The target is a bacterial DNA repair protein: MKNILQYKGYAGNVQFDPDDMIFYGRVMGMKKAHIAYEGKTVDDLVKDFRDAIDDYLNMCAEDGIEPEKPFKGTFNLRLDPELHKRLVVNAADQGMTLNAFVKGILEKSTAEGHRAG

The starting binder is a nanobody, numbered sequentially along its chain: EVQLVESGGGLVKPGGSLRLSCAASGFTDSIRAMAWFRQAPGKEREFVSAIVGRGITFYADSVKGRFTISRDNAKNSLYLQMNSLRAEDTAVYYCAADRLKVIGDYMEYWGQGTLVTVSS

This is the structural model for those sequences.
């Protein structure tokens, strides 16, 4: 099940506020730009999401600003010491850097959008 | 046009609290986002917190849990409650507003800023 909207390379979450009876969300993975959207219906929400991203991209183009890319391929990860050790050892056993080994695991685990378990 | 006036800055000791206010006037009906930014001497202006649309809030990682943004729509005012202040929070704090639901250094309207100094 997905509660993620996607448009032009941006991904955003979807939440519901029962007190105000409104759907809303935020574009994920952004550090400098922050983009939000809302709507009283699913159709309004999706339109507002796409409009907010188009507005951002148009403003960037008009002002000569390079649009921020939300997923740069790097992040910090905190691991239990035992898991960290296993990753280092297994990478070494296969003649790989830790980064390459972990990247391979993540690709396999996420390529079909499931099987975390 | 929209005019923004900040107030509430001052000198405070580490661990102290301060509440900033931003009064908006003019054609505020079109404003879809309001935010606080800050700029320390010799540094680039950085995002602190924002309210977007009907009340979606954003916080910079460095201020989460210490700062609280709020808005009073009847008074067209934005507030920033700053608790557990640290020396690195010393900066000129700016109120910003925009007709888009996008927060960034390119926002359309800016206040003049209010100085917050956190020092022993």
């Amino acid at each position: 099940m997905k509660n993620i909207l996607q448009y032009k390379g941006y991904a955003g979450n979807v939440q519901f506020d029962p007190d105000d009876m409104i759907f809303y969300g935020r574009v994920m993975g952004m550090k400098k730009a922050h983009i939000a959207y809302e709507g009283k219906t699913v159709d309004d929400l999706v339109k507002d999401f796409r409009d907010a991203i188009d507005d951002y991209l148009n403003m960037c183009a008009e002002d000569g600003i390079e649009p921020e890319k939300p997923f740069k391929g790097t992040f910090n990860l905190r691991l239990d010491p035992e898991l960290h050790k296993r990753l280092v050892v297994n990478a070494a056993d296969q003649g790989m850097t830790l980064n390459a080994f972990v990247k391979g695991i993540l690709e396999k685990s996420t390529a079909e959008g499931h099987r975390a378990g | 046009e929209v005019q923004l006036v900040e107030s509430g800055g001052g000198l405070v000791k580490p661990g102290g609290s301060l509440r900033l206010s931003c009064a908006a006037s003019g054609f505020t009906d079109s404003i879809r986002a309001m935010a606080w930014f800050r700029q320390a001497p010799g540094k680039e202006r950085e995002f602190v917190s924002a309210i977007v649309g009907r009340g979606i809030t954003f916080y910079a990682d460095s201020v989460k849990g210490r700062f609280t943004i709020s808005r009073d729509n009847a008074k067209n005012s934005l507030y920033l409650q700053m608790n557990s202040l640290r020396a690195e929070d010393t900066a000129v704090y700016y109120c910003a507003a925009d007709r888009l639901k996008v927060i960034g250094d390119y926002m359309e309207y800016w206040g003049q800023g209010t100085l917050v100094t956190v020092s022993s």

All structures and effects described here are predictions, and none rests on a binding measurement.

Step 1 applies p.Phe58Arg/p.Tyr106Gln, in CDR2 and CDR3, to the starting design. The variant is predicted to bind far worse. Before the change, Phe58 rests against target Arg26 and Ala36, and Tyr106 against target Tyr56, Met59 and Ile65. With both rings exchanged for polar side chains, the binder cannot be placed reliably, and the loss cannot be divided between the two replacements. The starting design remains the template, meaning the best design so far, on which each step builds.

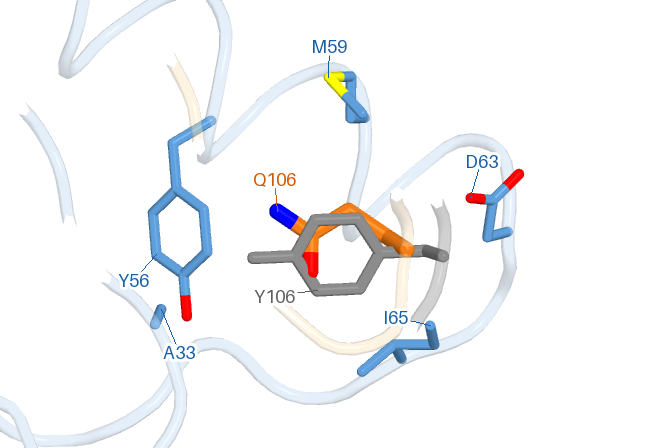
Binder p.Tyr106Gln beside target Tyr56, Met59 and Ile65, with the old side chain in gray, the new one in orange and target residues in blue. Throughout, dashed lines are the polar contacts of just the one model drawn; the text counts only contacts that most of the models share.

Step 2 tries p.Ile56Asp in CDR2, which scores below the template. The isoleucine lies against target Tyr24, whereas the aspartate gives up that contact and forms a salt bridge with target Arg26. Binder Arg54 also pairs with target Asp17 and no longer sits near target Lys40. The new charge pairs apparently do not repay the lost hydrophobic contact, perhaps because charged groups must shed water to form them.

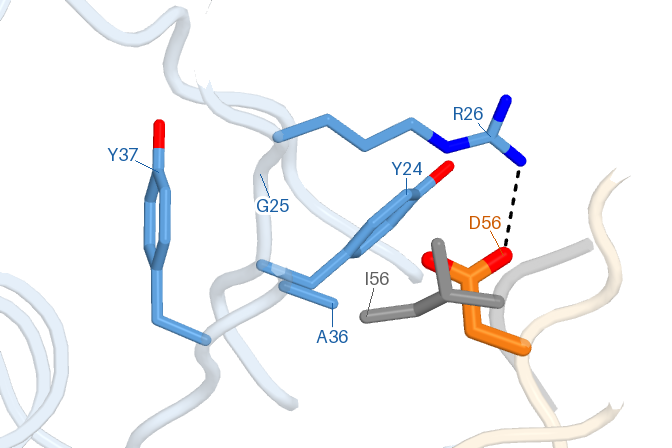
Binder p.Ile56Asp with target Tyr24, Arg26 and Ala36.

Step 3, p.Arg54Gly in CDR2, is predicted to be beneficial. The arginine touches target Ile22 and Glu38, but holds its positive charge close to target Lys40. Glycine loses the side-chain contacts and keeps the backbone hydrogen bond to Glu38, while binder Leu100 gains a contact with target Met59. Relief of charge repulsion is a plausible reason, and a more flexible backbone may also help the loop settle. Gly54 enters the template.

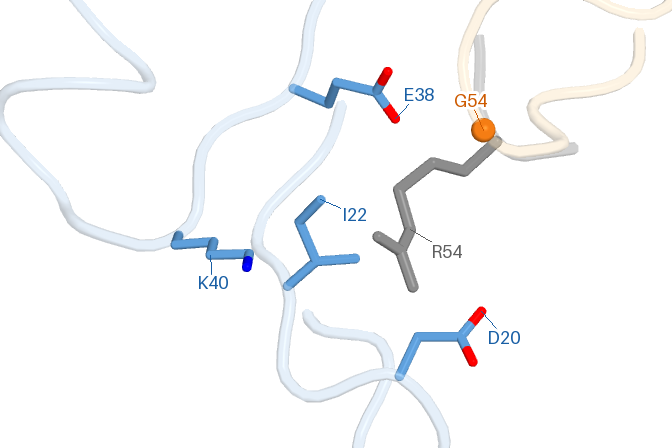
Binder p.Arg54Gly near target Ile22, Glu38 and Lys40.

Step 4 makes p.Ile56Val, and the calculation disfavors it. In the current template, binder Ile56 reaches target Tyr24, Arg26, Ala36 and Glu38. Valine, also branched and hydrophobic but one carbon smaller, reaches only Tyr24. This suggests that the position needs enough length to span the target's strands as well as a nonpolar character.

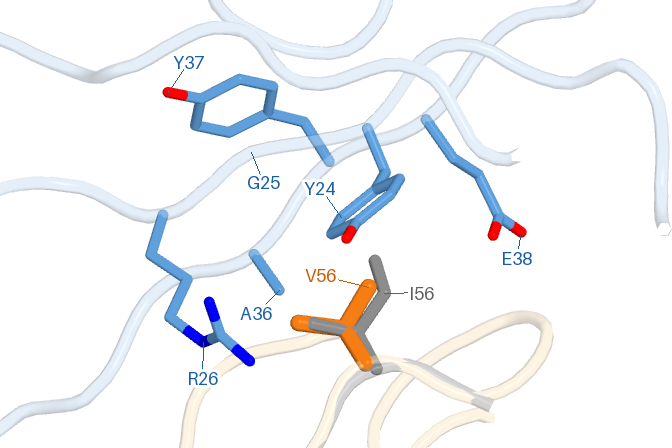
Binder p.Ile56Val among target Tyr24, Arg26, Ala36 and Glu38.

Step 5 introduces p.Phe58Arg alone, giving what is expected to be a much weaker binder. The phenyl ring sits among target Arg26, His34 and Ala36, and with arginine no dependable binding mode emerges. A flexible cation probably fills this space poorly and is repelled by Arg26. This replacement could account for the loss in step 1, which leaves the effect of binder Gln106 unknown.

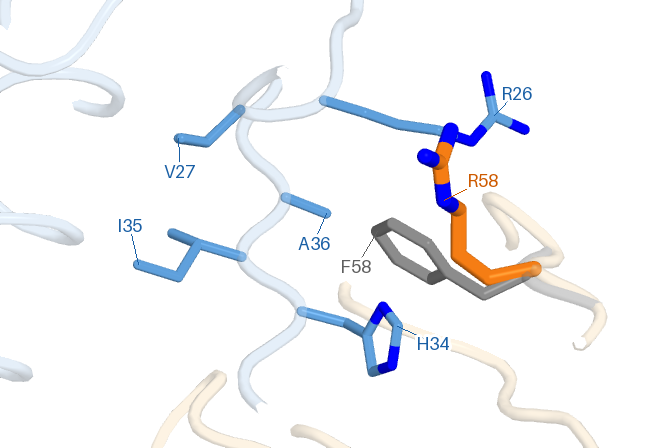
Binder p.Phe58Arg laid onto the earlier design's pose, with target Arg26, His34 and Ala36.

Step 6 combines p.Gly54Gln/p.Phe58Arg and scores far below the template. Gly54 supplies a backbone hydrogen bond to target Glu38, and Phe58 covers target Arg26, His34 and Ala36. The variant's position on the target is too uncertain to say what replaces these contacts. Glutamine evidently does not rescue Arg58, but its own effect cannot be read from this pair.

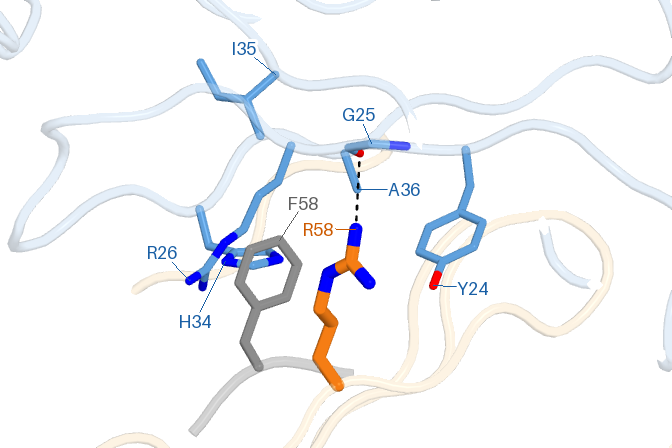
Binder p.Phe58Arg with target Tyr24, Arg26, His34 and Ala36.

In step 7, p.Phe58Tyr/p.Val102Ile, in CDR2 and CDR3, is predicted to be strongly deleterious. Tyr58 gains a hydrogen bond to the backbone of target Gly25 and stays against Arg26 and Ala36, but leaves His34. Val102 contacts target Ile35 and Tyr56, whereas the larger Ile102 meets Asp55 and Tyr56. Binder Ile56 also loses target Arg26 and Ala36, and binder Thr57 loses its backbone hydrogen bond to Arg26. Small additions of bulk seem to disturb a close fit, although either replacement could be responsible.

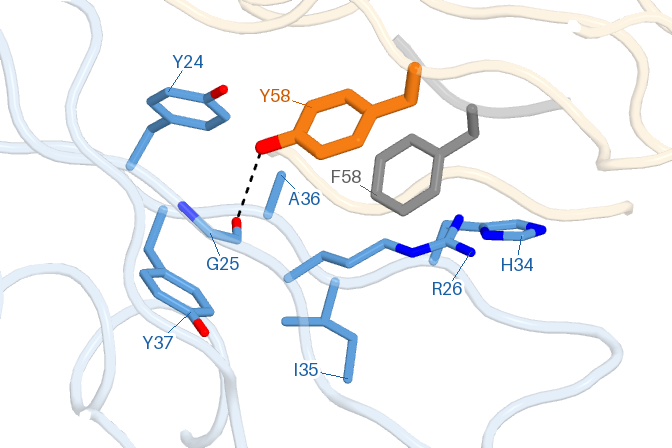
Binder p.Phe58Tyr beside target Gly25, Arg26, His34 and Ala36.

Step 8 places p.Ile31Phe in CDR1, and the variant is predicted to bind worse. Neither side chain makes a lasting contact with the target, though binder Leu100 loses its contact with target Met59. The contacts do not explain the result directly, and an indirect effect on loop shape is only a possibility.

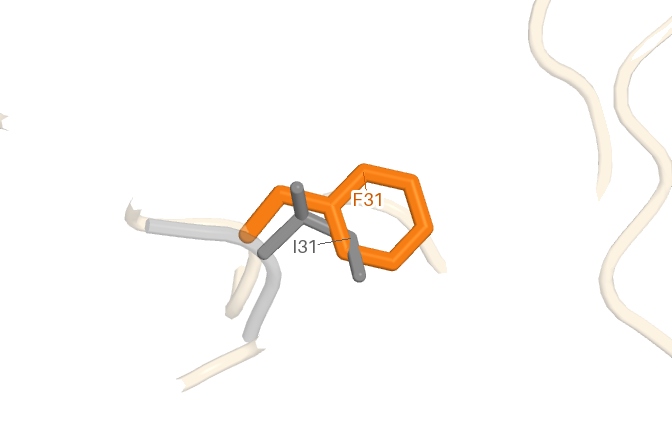
Binder p.Ile31Phe, with no target residue near enough to be drawn.

Step 9, p.Val52Ala/p.Val102Leu, is heavily disfavored by the calculation. In the template, Val52 of CDR2 touches target Ala36, and Val102 of CDR3 fits against target Ile35 and Tyr56. The variant yields no trustworthy model of the complex. Alanine may leave a gap, and the longer, differently branched leucine may crowd its site, but the two effects are not separated.

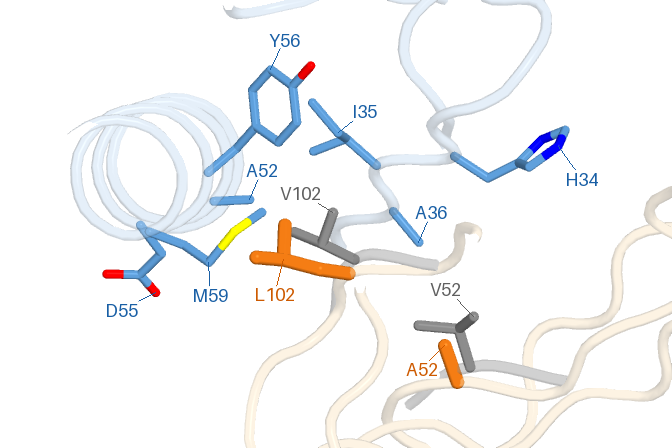
Binder p.Val52Ala/p.Val102Leu with target Ile35, Ala36 and Tyr56.

Step 10 brings p.Lys101Ser/p.Ile103Val into CDR3, and the variant is predicted to bind better. Both positions keep their backbone-to-backbone hydrogen bonds, 101 with target Ala36 and 103 with target His34, and Val103 still leans on His34. The salt bridges from Lys101 to target Glu38 and Asp48 disappear, while Arg32 of the binder's CDR1 takes up Asp48. Backbone pairing thus seems to matter more here than the lysine's charge. Neither replacement can be credited alone, and both pass into the template.

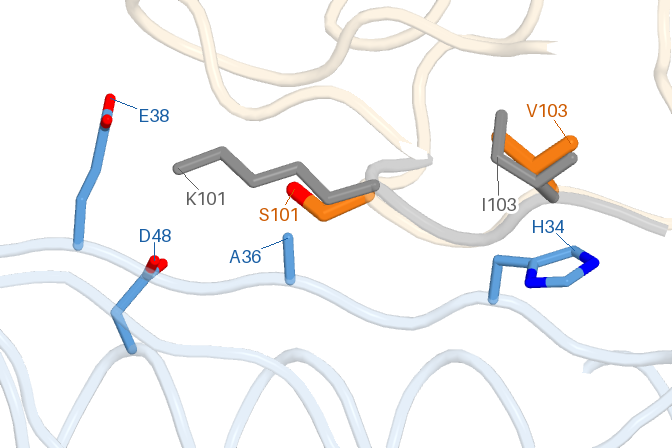
Binder p.Lys101Ser/p.Ile103Val alongside target His34, Ala36, Glu38 and Asp48.

Step 11 tests p.Phe58Tyr/p.Leu100His, which is expected to give a far weaker binder. In this template Phe58 contacts target Arg26, His34, Ile35 and Ala36, and Leu100 of CDR3 lies on Asp55 and Met59 of a target helix. No reliable placement is found for the variant. Tyr58 is shared with step 7, which casts suspicion on its hydroxyl group, but the polar histidine may also suit the helix surface poorly.

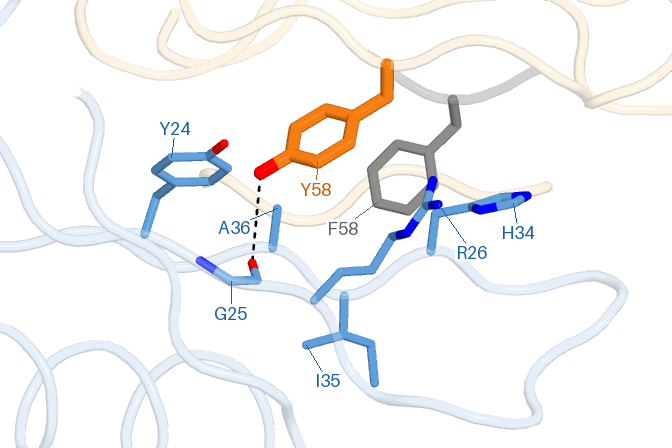
Binder p.Phe58Tyr among target Arg26, His34, Ile35 and Ala36.

With p.Thr57Asp/p.Phe58Gln in CDR2, step 12 scores far below the template. Asp57 preserves the backbone hydrogen bond that threonine makes to target Arg26. Gln58 also retains Arg26, but loses target His34, Ile35 and Ala36. The contacts point to removal of the ring as the likelier cause, since a narrow polar side chain cannot cover the same surface.

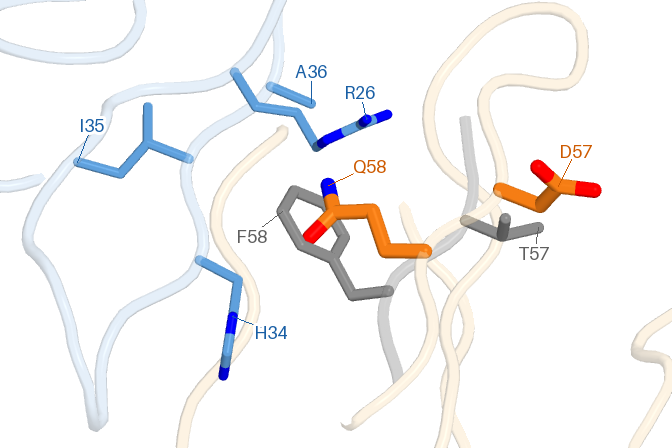
Binder p.Thr57Asp/p.Phe58Gln with target Arg26, His34, Ile35 and Ala36.

Step 13 applies p.Ile56Asp to the current template, where it is predicted to be strongly deleterious. The aspartate keeps contact with target Tyr24 this time, trades packing against Arg26 for a salt bridge, and loses Ala36. Binder Ser101 gains a hydrogen bond to the backbone of target Ala36. As in step 2, added polar interactions appear to be a poor substitute for the nonpolar surface of isoleucine.

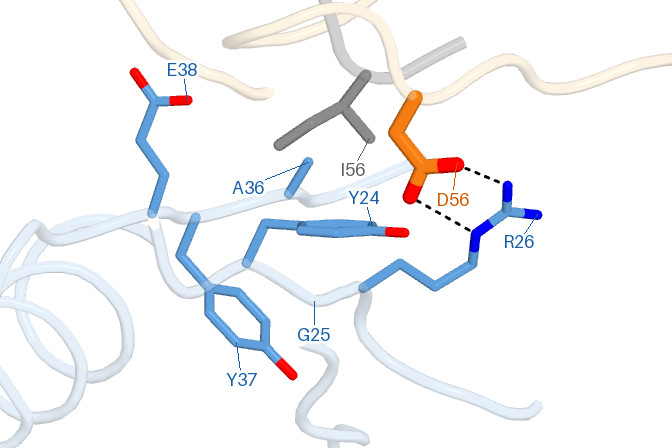
Binder p.Ile56Asp near target Tyr24, Arg26, Ala36 and Glu38.

Step 14 makes p.Phe58Ile/p.Val103Ile, and the result is predicted to bind much worse. Ile58 touches only target Arg26, giving up His34, Ile35 and Ala36. Ile103, the starting residue, has the same backbone bond and side-chain contact with target His34 as valine, and binder Ser101 again adds a hydrogen bond to target Ala36. The loss therefore probably comes mainly from position 58, where hydrophobicity without a broad, flat ring seems insufficient.

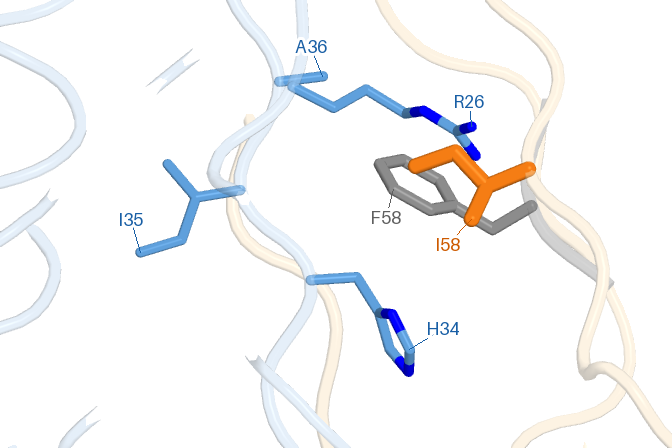
Binder p.Phe58Ile beside target Arg26, His34, Ile35 and Ala36.

Step 15, p.Leu100Ile/p.Gly104Thr in CDR3, is favored by the calculation. Gly104 only grazes target Lys32, whereas threonine settles against target Ala33 and Tyr56. Ile100 keeps target Asp55 but lets go of Met59. Binder Tyr106 also loses Met59, and binder Val103 loses its side-chain contact with target His34. Filling the space beside Ala33 and Tyr56 may outweigh these losses, although neither replacement is tested alone. Both join the template.

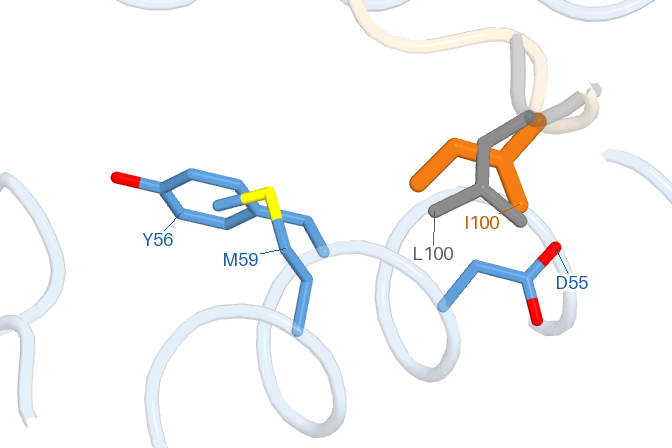
Binder p.Leu100Ile with target Asp55, Tyr56 and Met59.

Step 16 pairs p.Ile56Asp/p.Val103Ile and scores below the template. Asp56 stays on target Tyr24 and forms a salt bridge with Arg26, but lacks the packing that isoleucine makes against Arg26 and Ala36. Ile103 keeps its backbone bond and restores side-chain contact with target His34, and binder Ser101 gains a hydrogen bond to target Ala36. Given steps 2 and 13, the aspartate is the probable liability. Neither replacement is kept.

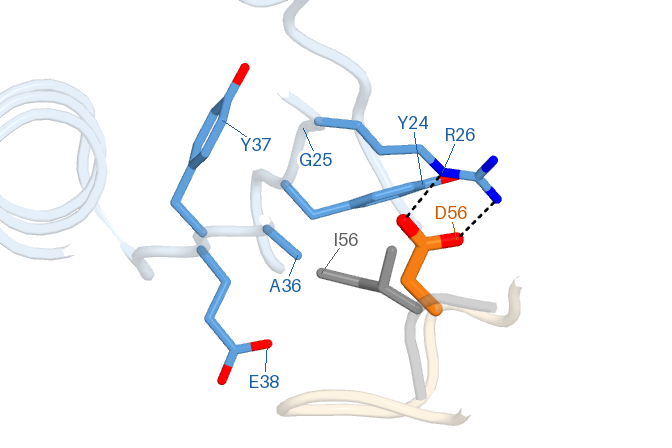
Binder p.Ile56Asp alongside target Tyr24, Arg26 and Ala36.

The best design overall is that of step 15, which carries p.Arg54Gly/p.Leu100Ile/p.Lys101Ser/p.Ile103Val/p.Gly104Thr. Its interface is modelled with confidence, and it is predicted to bind far better than the starting design.

Its sequence is: EVQLVESGGGLVKPGGSLRLSCAASGFTDSIRAMAWFRQAPGKEREFVSAIVGGGITFYADSVKGRFTISRDNAKNSLYLQMNSLRAEDTAVYYCAADRISVVTDYMEYWGQGTLVTVSS

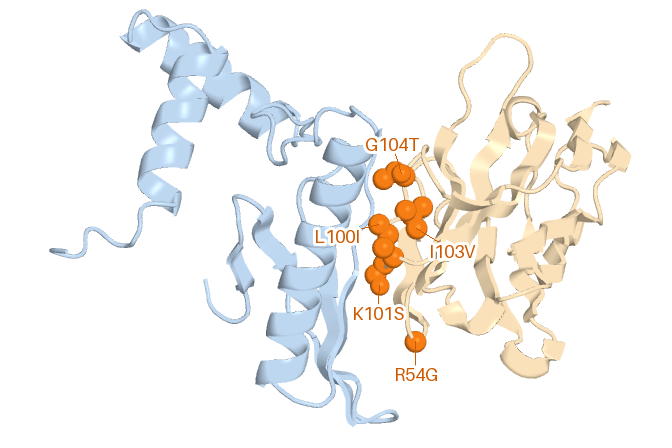
The whole final complex, with the target in pale blue, the binder in pale orange and the side chains that differ from the start as orange spheres.

Against this target, the predictions favor a binder whose CDR2 lays closely fitted nonpolar side chains over target Tyr24, Arg26 and His34 to Ala36. Phenylalanine is preferred at binder position 58: every variant with arginine, tyrosine, glutamine or isoleucine there is predicted to bind far worse, although only arginine is tested alone. Position 56 favors isoleucine over both the shorter valine and the charged aspartate. Binder Val52 and framework Phe47 complete this patch on target Ala36 and His34. Binder Gly54 and Thr57 bond through their backbones to target Glu38 and Arg26, with glycine favored over arginine near target Lys40.

In CDR3, the predictions favor backbone pairing with target Ala36 and His34, carried by the compact Ser101 and Val103, while Arg32 of CDR1 supplies the salt bridge to target Asp48. Modest branched side chains fill the surroundings, with Val102 on target Ile35 and Tyr56, Thr104 on target Ala33 and Tyr56, and Ile100 on target Asp55. The ring of binder Tyr106 covers target Ile65. These CDR3 preferences all come from paired replacements and are less certain individually.

The calculations argue against positive charge beside target Arg26 or Lys40, against an aromatic ring at binder position 31 and, more tentatively, against extra bulk at binder position 102. They also consistently disfavor variants that give up nonpolar packing at binder position 56 or 58, even when a new salt bridge or hydrogen bond appears in its place.